# Fitting a minibinder to the strands of Sm D2

The binder covers a patch of β-strands and neighbouring loops on Small nuclear ribonucleoprotein Sm D2, from Bilateria. This surface mixes hydrophobic, polar and charged side chains, and the 93-residue minibinder meets it with helices 3 and 4.

Target sequence: MALAKPKSELTPEELARQEEEEFNTGPLSVLTQSVKNNTQVLINCRNNKKLLGRVKAFDRHCNMVLENVKEMWTEIPRTGKGKKKVKPVNKDRFISKMFLRGDSVILVLRNPQATAAGK

Starting binder: SDELEKIANAVEEIKNNPNYSLEEKAERILELFRKILFEELGEPYEKKEGESDEEYLIRLIFLLANVFGDEIVDILMEALDIYEEYEEAKKNQ

Modelled complex:
Amino acid sequence: MALAKPKSELTPEELARQEEEEFNTGPLSVLTQSVKNNTQVLINCRNNKKLLGRVKAFDRHCNMVLENVKEMWTEIPRTGKGKKKVKPVNKDRFISKMFLRGDSVILVLRNPQATAAGK
Amino acid sequence: SDELEKIANAVEEIKNNPNYSLEEKAERILELFRKILFEELGEPYEKKEGESDEEYLIRLIFLLANVFGDEIVDILMEALDIYEEYEEAKKNQ
Repeated sequence: MALAKPKSELTPEELARQEEEEFNTGPLSVLTQSVKNNTQVLINCRNNKKLLGRVKAFDRHCNMVLENVKEMWTEIPRTGKGKKKVKPVNKDRFISKMFLRGDSVILVLRNPQATAAGK
Repeated sequence: SDELEKIANAVEEIKNNPNYSLEEKAERILELFRKILFEELGEPYEKKEGESDEEYLIRLIFLLANVFGDEIVDILMEALDIYEEYEEAKKNQ
């Protein structure tokens, strides 16, 4: 039975190994695979936006540098005629590179449509 | 805060300095960020063996985001833009 040590007690070598294990086997492994294989991930963010892009780098807090990002969101127009709701409008934009703060991240998924995306 | 404004001004001065090549701007951004982290955390976050300058910049950016929070993100994006300009110039040469 092995007890996990606090980070303050670990040597630099032990810290590096622990992070490697966490990135390869833990909940962040999808980000590791994106970095290694240059594959896309889908990220749900707290601002109701979704990001589809490739992870260039990330840390244990889910801060990320993303590349070739399609940012997607839905808007409900406020200024319709007032008699009926208008349909939601899907919007997107392309961002060649961006920094994403980890505290904005709700969920990270492998791109479930990888074969449909044609790559 | 006054600290964030000083950092923003330092990045802007590097960005807009006509006497710096793109490479010099990239190097000064790394030096600036390392210096700020040393002042804030007391540790000399030096470049690791085998780490590229870009990997190092990204690691420093992550550390700064964790120290200063959301308010520093625009400054970090300007620094990434400087580095991206350097990378693009190298590819076009």

All structures and binding outcomes here are computer predictions, not measurements. Each variant changes binder residues in the working design, meaning the best so far, and is compared with it.

## Helix 3 across the strands

Problem: I'm tempted to skip E54M/F62R. E54 forms salt bridges with target K56 and K97, while F62 lies against target A57, F58, D59, N63, M64, V65 and F99. Would I miss a better binder?

Solution: No, predicted binding falls sharply, and no reliable pose emerges. Removing an acid beside lysines and putting a charge into a largely hydrophobic site could both contribute.

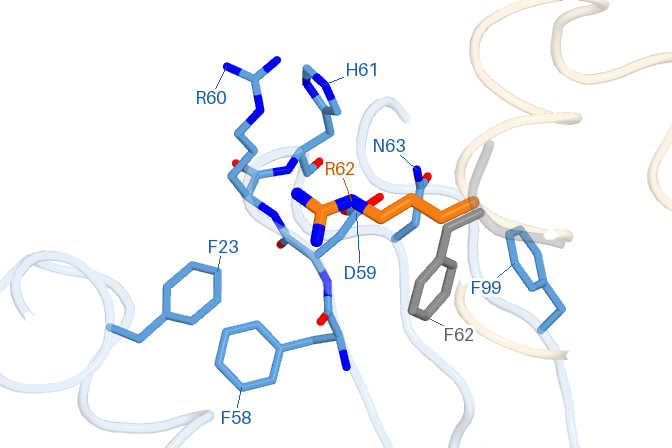
F62R overlaid on the earlier pose near target F58, D59, N63 and F99, with the old side chain gray, the new one orange and target residues blue. Dashes in these pictures mark polar contacts in a single prediction; only those that persist from model to model count as bonds in the text.

Problem: Binder N66 hydrogen-bonds to target N63. Does N66R help or hurt?

Solution: It helps in the prediction and joins the working design. R66 rests against target H61, suggesting that the longer side chain usefully reaches this loop.

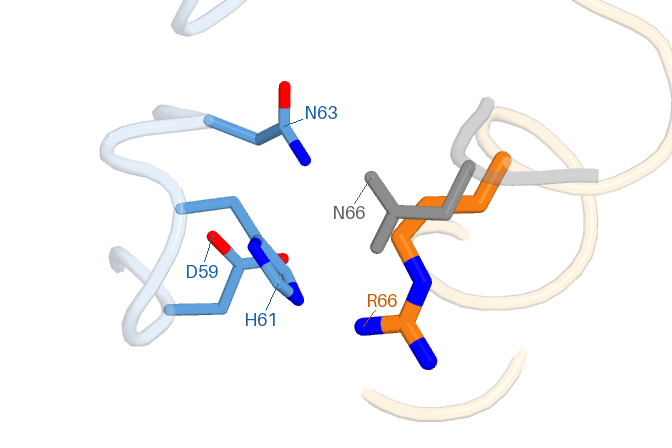
N66R with target D59, H61 and N63.

Problem: Binder F62 touches target A57, F58, N63, M64, V65 and F99. If F62L were built, would it beat the working design?

Solution: Probably not; it is predicted to fall far short, without a convincing pose. Leucine is hydrophobic but smaller, and this design may depend on the ring's broad coverage.

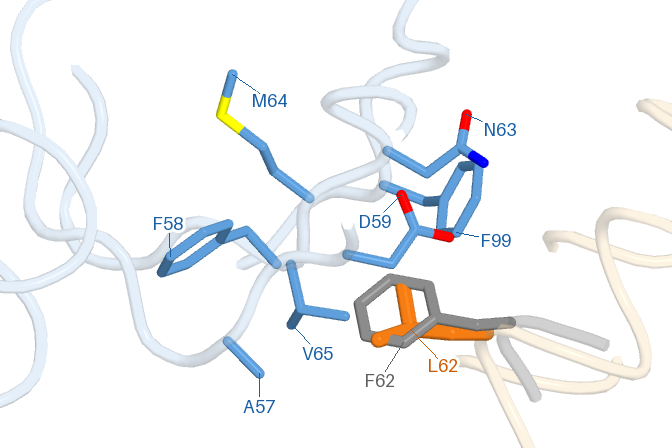
F62L with target A57, F58, N63, M64, V65 and F99.

## Helix 4 and its neighbours on helix 3

Problem: Binder V73 leans on target F99. Would dropping V73A from the panel mean missing a better binder?

Solution: Yes, it is predicted to bind better, so we keep it. A73 only grazes F99, but binder M77 now reaches target V65 and binder L80 reaches target K56. Binder I58 loosens against K56, and R66 leaves target H61. The smaller side chain may let helix 4 settle differently.

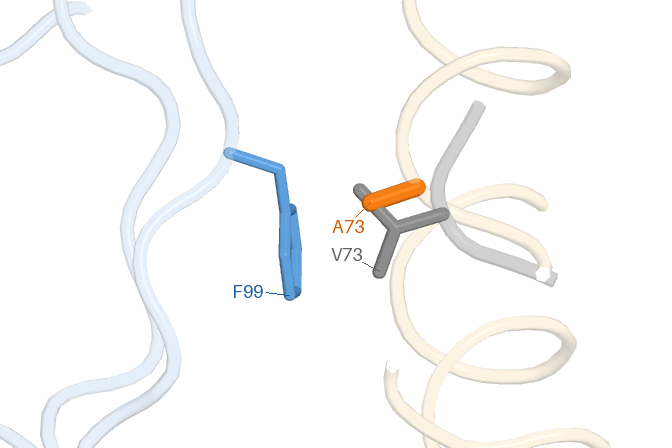
V73A beside target F99.

Problem: With A73 in place, binder F62 still covers target A57, F58, N63, M64, V65 and F99. Does F62L help or hurt here?

Solution: It hurts badly in the prediction, again leaving no trustworthy pose. The ring apparently still supplies packing that this design needs.

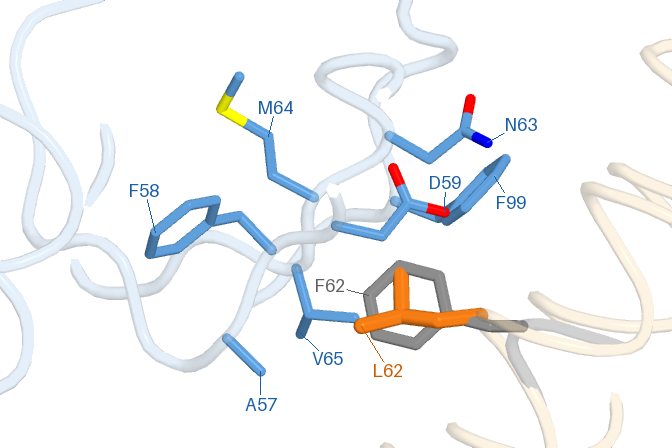
F62L among target A57, F58, V65 and F99.

Problem: Binder E54 pairs with target K56, M77 touches target V65, K97, M98 and F99, and L80 meets target K56 and K97. Would E54Y/M77Y/L80Y outdo the working design?

Solution: Probably not; predicted binding is far worse and the placement uncertain. The tyrosines may crowd the interface, and a salt bridge is sacrificed, but these effects cannot be separated.

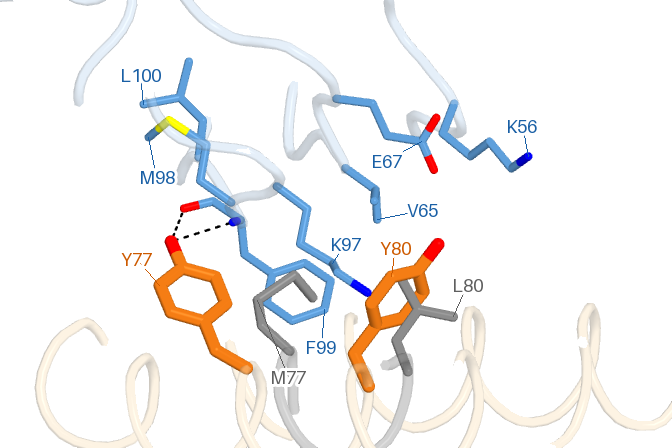
M77Y/L80Y near target K56, V65, K97, M98 and F99.

Problem: E54K replaces the binder acid that pairs with target K56. Would I lose a better binder by leaving it out?

Solution: No, predicted binding declines. K54 puts a positive charge near K56, and binder L80 loses its contact with that lysine. Trading attraction for repulsion is the likely cause.

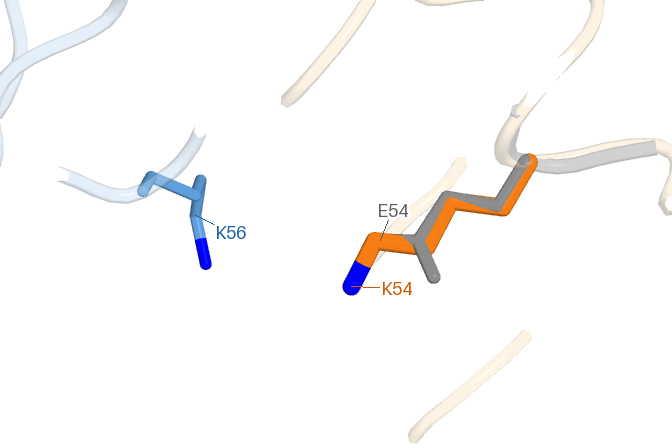
E54K beside target K56, with the old binder overlaid on the new pose.

## The hydrophobic centre and its rim

Problem: Binder I58 only brushes target K56 and A57, and A73 only brushes target F99. Does I58L/A73I help or hurt?

Solution: It helps, by prediction, and both changes carry forward. L58 nestles against target K56, A57 and V65, while I73 meets target F99 and R101. Binder R66 regains target H61 and E84 settles against target K97, although M77 leaves target V65 and L80 leaves K56. Fuller hydrophobic packing probably explains the gain, but neither change is tested alone.

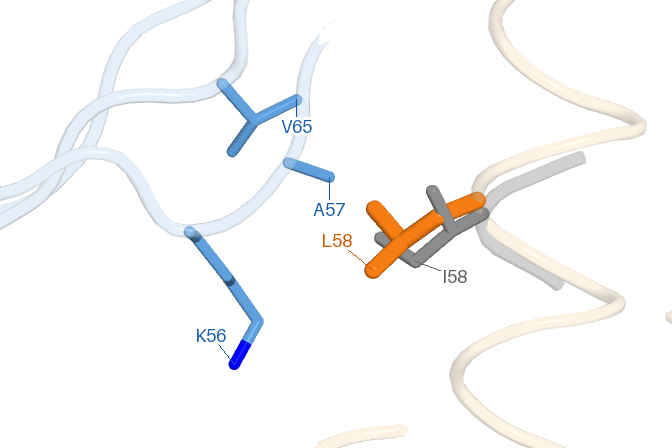
I58L with target K56, A57 and V65.

Problem: Binder F62 now contacts target A57, F58, D59, N63, M64, V65 and F99. Would F62L beat this working design?

Solution: Probably not; they are predicted to be about even, and F62 stays. L62 keeps those contacts except D59 and V65, while binder M77 loses target K97. The packing from L58 and I73 may now make the ring dispensable, so a change's effect can depend on its neighbours.

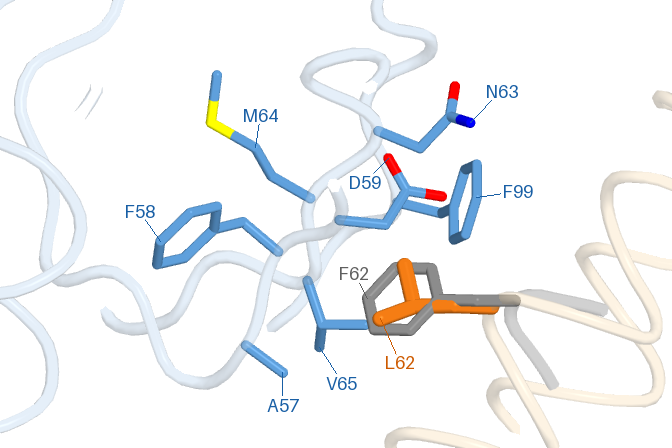
F62L with target A57, F58, D59, N63, M64, V65 and F99.

Problem: I'm tempted to drop D70A/I73M/E84Y. Binder D70 pairs with target R101, I73 touches target F99 and R101, and E84 bridges target K56 and K97 while lying near the like-charged target E67. Would I miss an improvement?

Solution: No, predicted binding is much weaker, with no dependable pose. Losing acids at both ends of the patch could outweigh any relief near E67, and methionine may also fit less well.

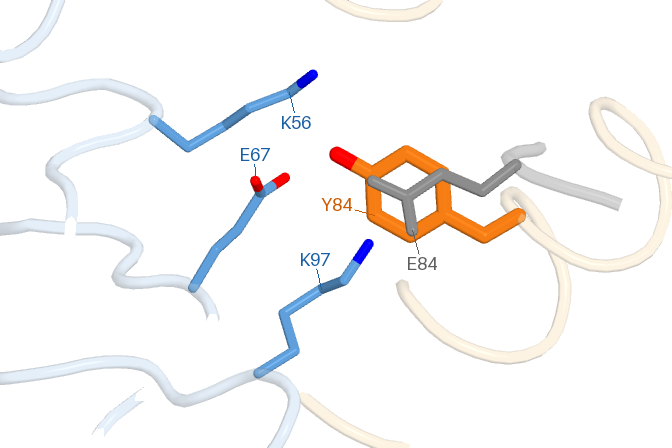
E84Y near target K56, E67 and K97.

Problem: Binder V67 makes no lasting contact with the target. Does V67A help or hurt?

Solution: Neither, in the prediction, so V67 stays. A67 also makes no lasting contact, which probably explains the indifference.

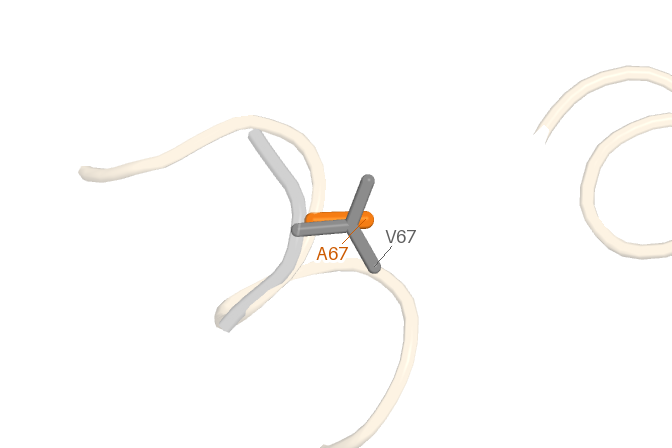
V67A, with no target residue close enough to be drawn.

Problem: Binder F62 spans target A57, F58, D59, N63, M64, V65 and F99, and L63 has no regular target partner. Binder E84 bridges target K56 and K97, close to target E67. Would F62L/L63K/E84D beat the working design?

Solution: Most likely, yes; predicted binding improves, and all three changes are kept. L62 touches target A57, F58, N63 and F99, while binder K63 stays off the interface. The shorter D84 holds its salt bridge to K97, gives up K56 and no longer sits near E67. Less repulsion may help. F62L alone is about neutral in this setting, so the gain probably involves the other changes.

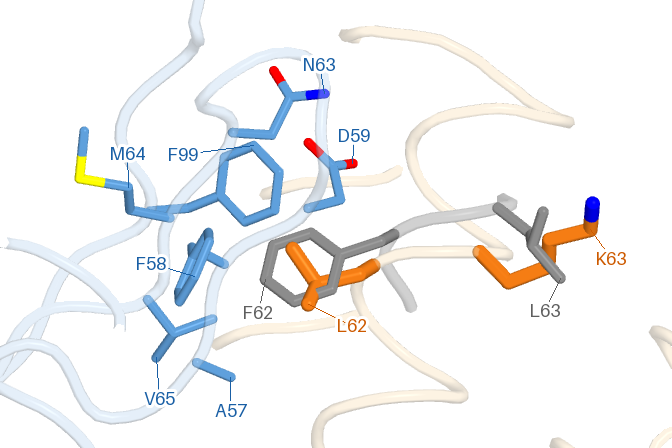
F62L/L63K, with target A57, F58, N63 and F99 among the residues drawn.

## The loops, the centre and the lysine edge

Problem: Binder D70 lies against target R101 and forms a salt bridge with it. Would skipping D70Q cost us a better binder?

Solution: No, it is predicted to bind about the same, and D70 remains. Q70 hydrogen-bonds to R101, suggesting that a neutral polar partner can stand in for the charge.

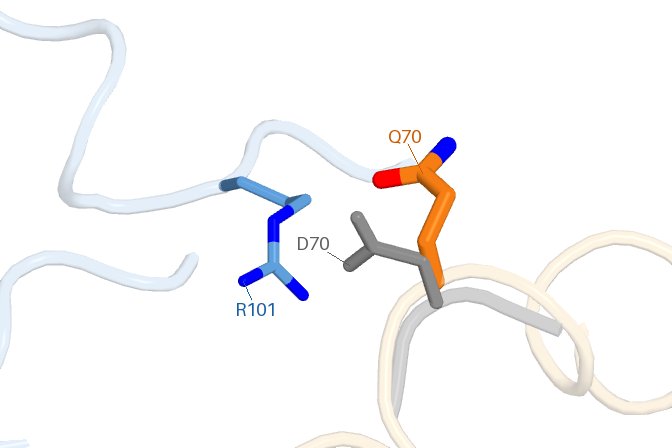
D70Q beside target R101.

Problem: Binder I61 rests on target F99, and R66 lies against target H61 and hydrogen-bonds to it. Does I61S/R66S help or hurt?

Solution: It hurts predicted binding greatly. Neither serine keeps a stable target contact, although binder L62 gains target M64. Serine seems too short for either job, but the share of each loss is unknown.

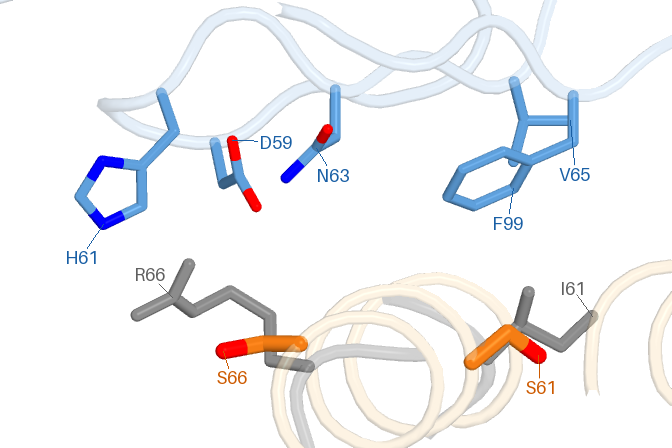
I61S/R66S near target H61, N63 and F99.

Problem: Binder L62 sits against target A57, F58, N63 and F99. Would L62D, if built, beat the working design?

Solution: Probably not; it is predicted to fall far short, with no credible pose. Burying a carboxylate against hydrophobic groups, near target D59, is likely costly. The earlier arginine variant fits this dislike of charge, though it carries a second change.

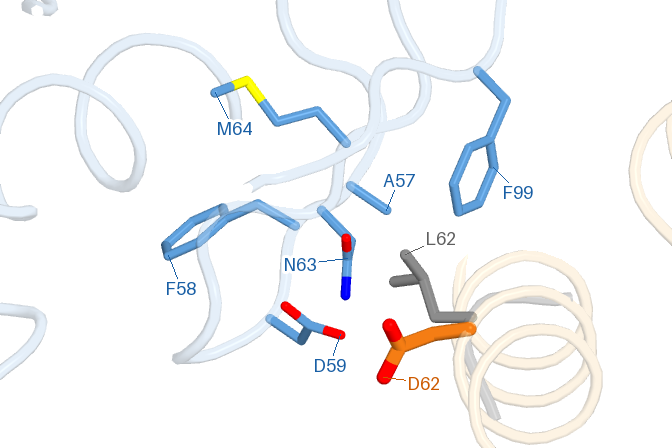
L62D overlaid on the earlier pose, near target A57, F58, D59, N63 and F99.

Problem: Binder E54 pairs with target K56, and D84 with target K97. If I drop E54R/D84N, do I miss a better binder?

Solution: No, predicted binding drops steeply and no clear pose is found. Both lysines lose an acidic partner, and arginine would bring a like charge toward K56, a plausible extension of the E54K result.

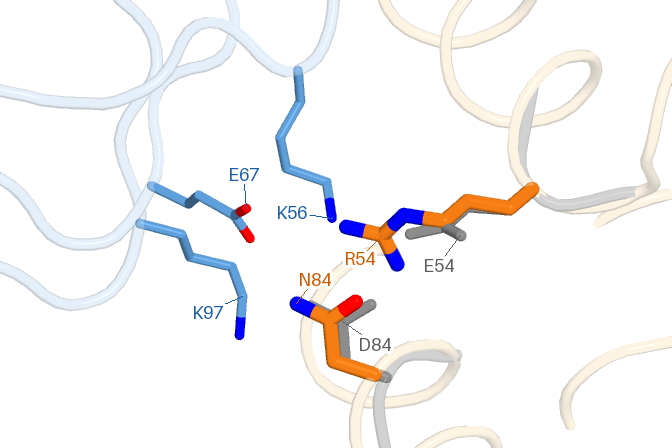
E54R/D84N overlaid on the earlier pose, near target K56, E67 and K97.

## The whole interface

The best design differs from the start by I58L/F62L/L63K/N66R/V73I/E84D. It is predicted to bind far better, with a confidently modelled interface.

Final binder: SDELEKIANAVEEIKNNPNYSLEEKAERILELFRKILFEELGEPYEKKEGESDEEYLLRLILKLARVFGDEIIDILMEALDIYDEYEEAKKNQ

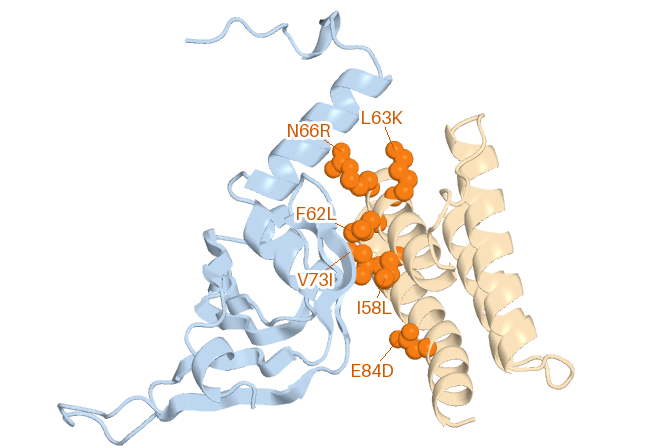
The final complex, with the target pale blue, the binder pale orange and side chains that differ from the start as orange spheres.

The predictions favor a hydrophobic centre. Binder I61, L62, A65, I73 and M77 gather around target F99, while L58 covers target K56, A57 and V65. Position 62 suits phenylalanine, with leucine tolerated only once L58 and I73 are present. At position 73, alanine improves on valine, yet isoleucine serves well alongside L58, so fit seems to matter more than size alone.

At the lysine edge, they favor acids: binder E54 for target K56, and D81 and D84 for target K97, which binder L80 also touches. At the loops, they favor a long arginine at binder position 66 to reach target H61, and aspartate or glutamine at position 70 for target R101.

They argue against charge at binder position 62 and positive charge at 54. Variants that combine tyrosines at 54, 77 and 80, shrink 61 and 66 to serine, or remove the acid at 84 along with another acid also fare poorly in the predictions, although no single change in those combinations can take the blame.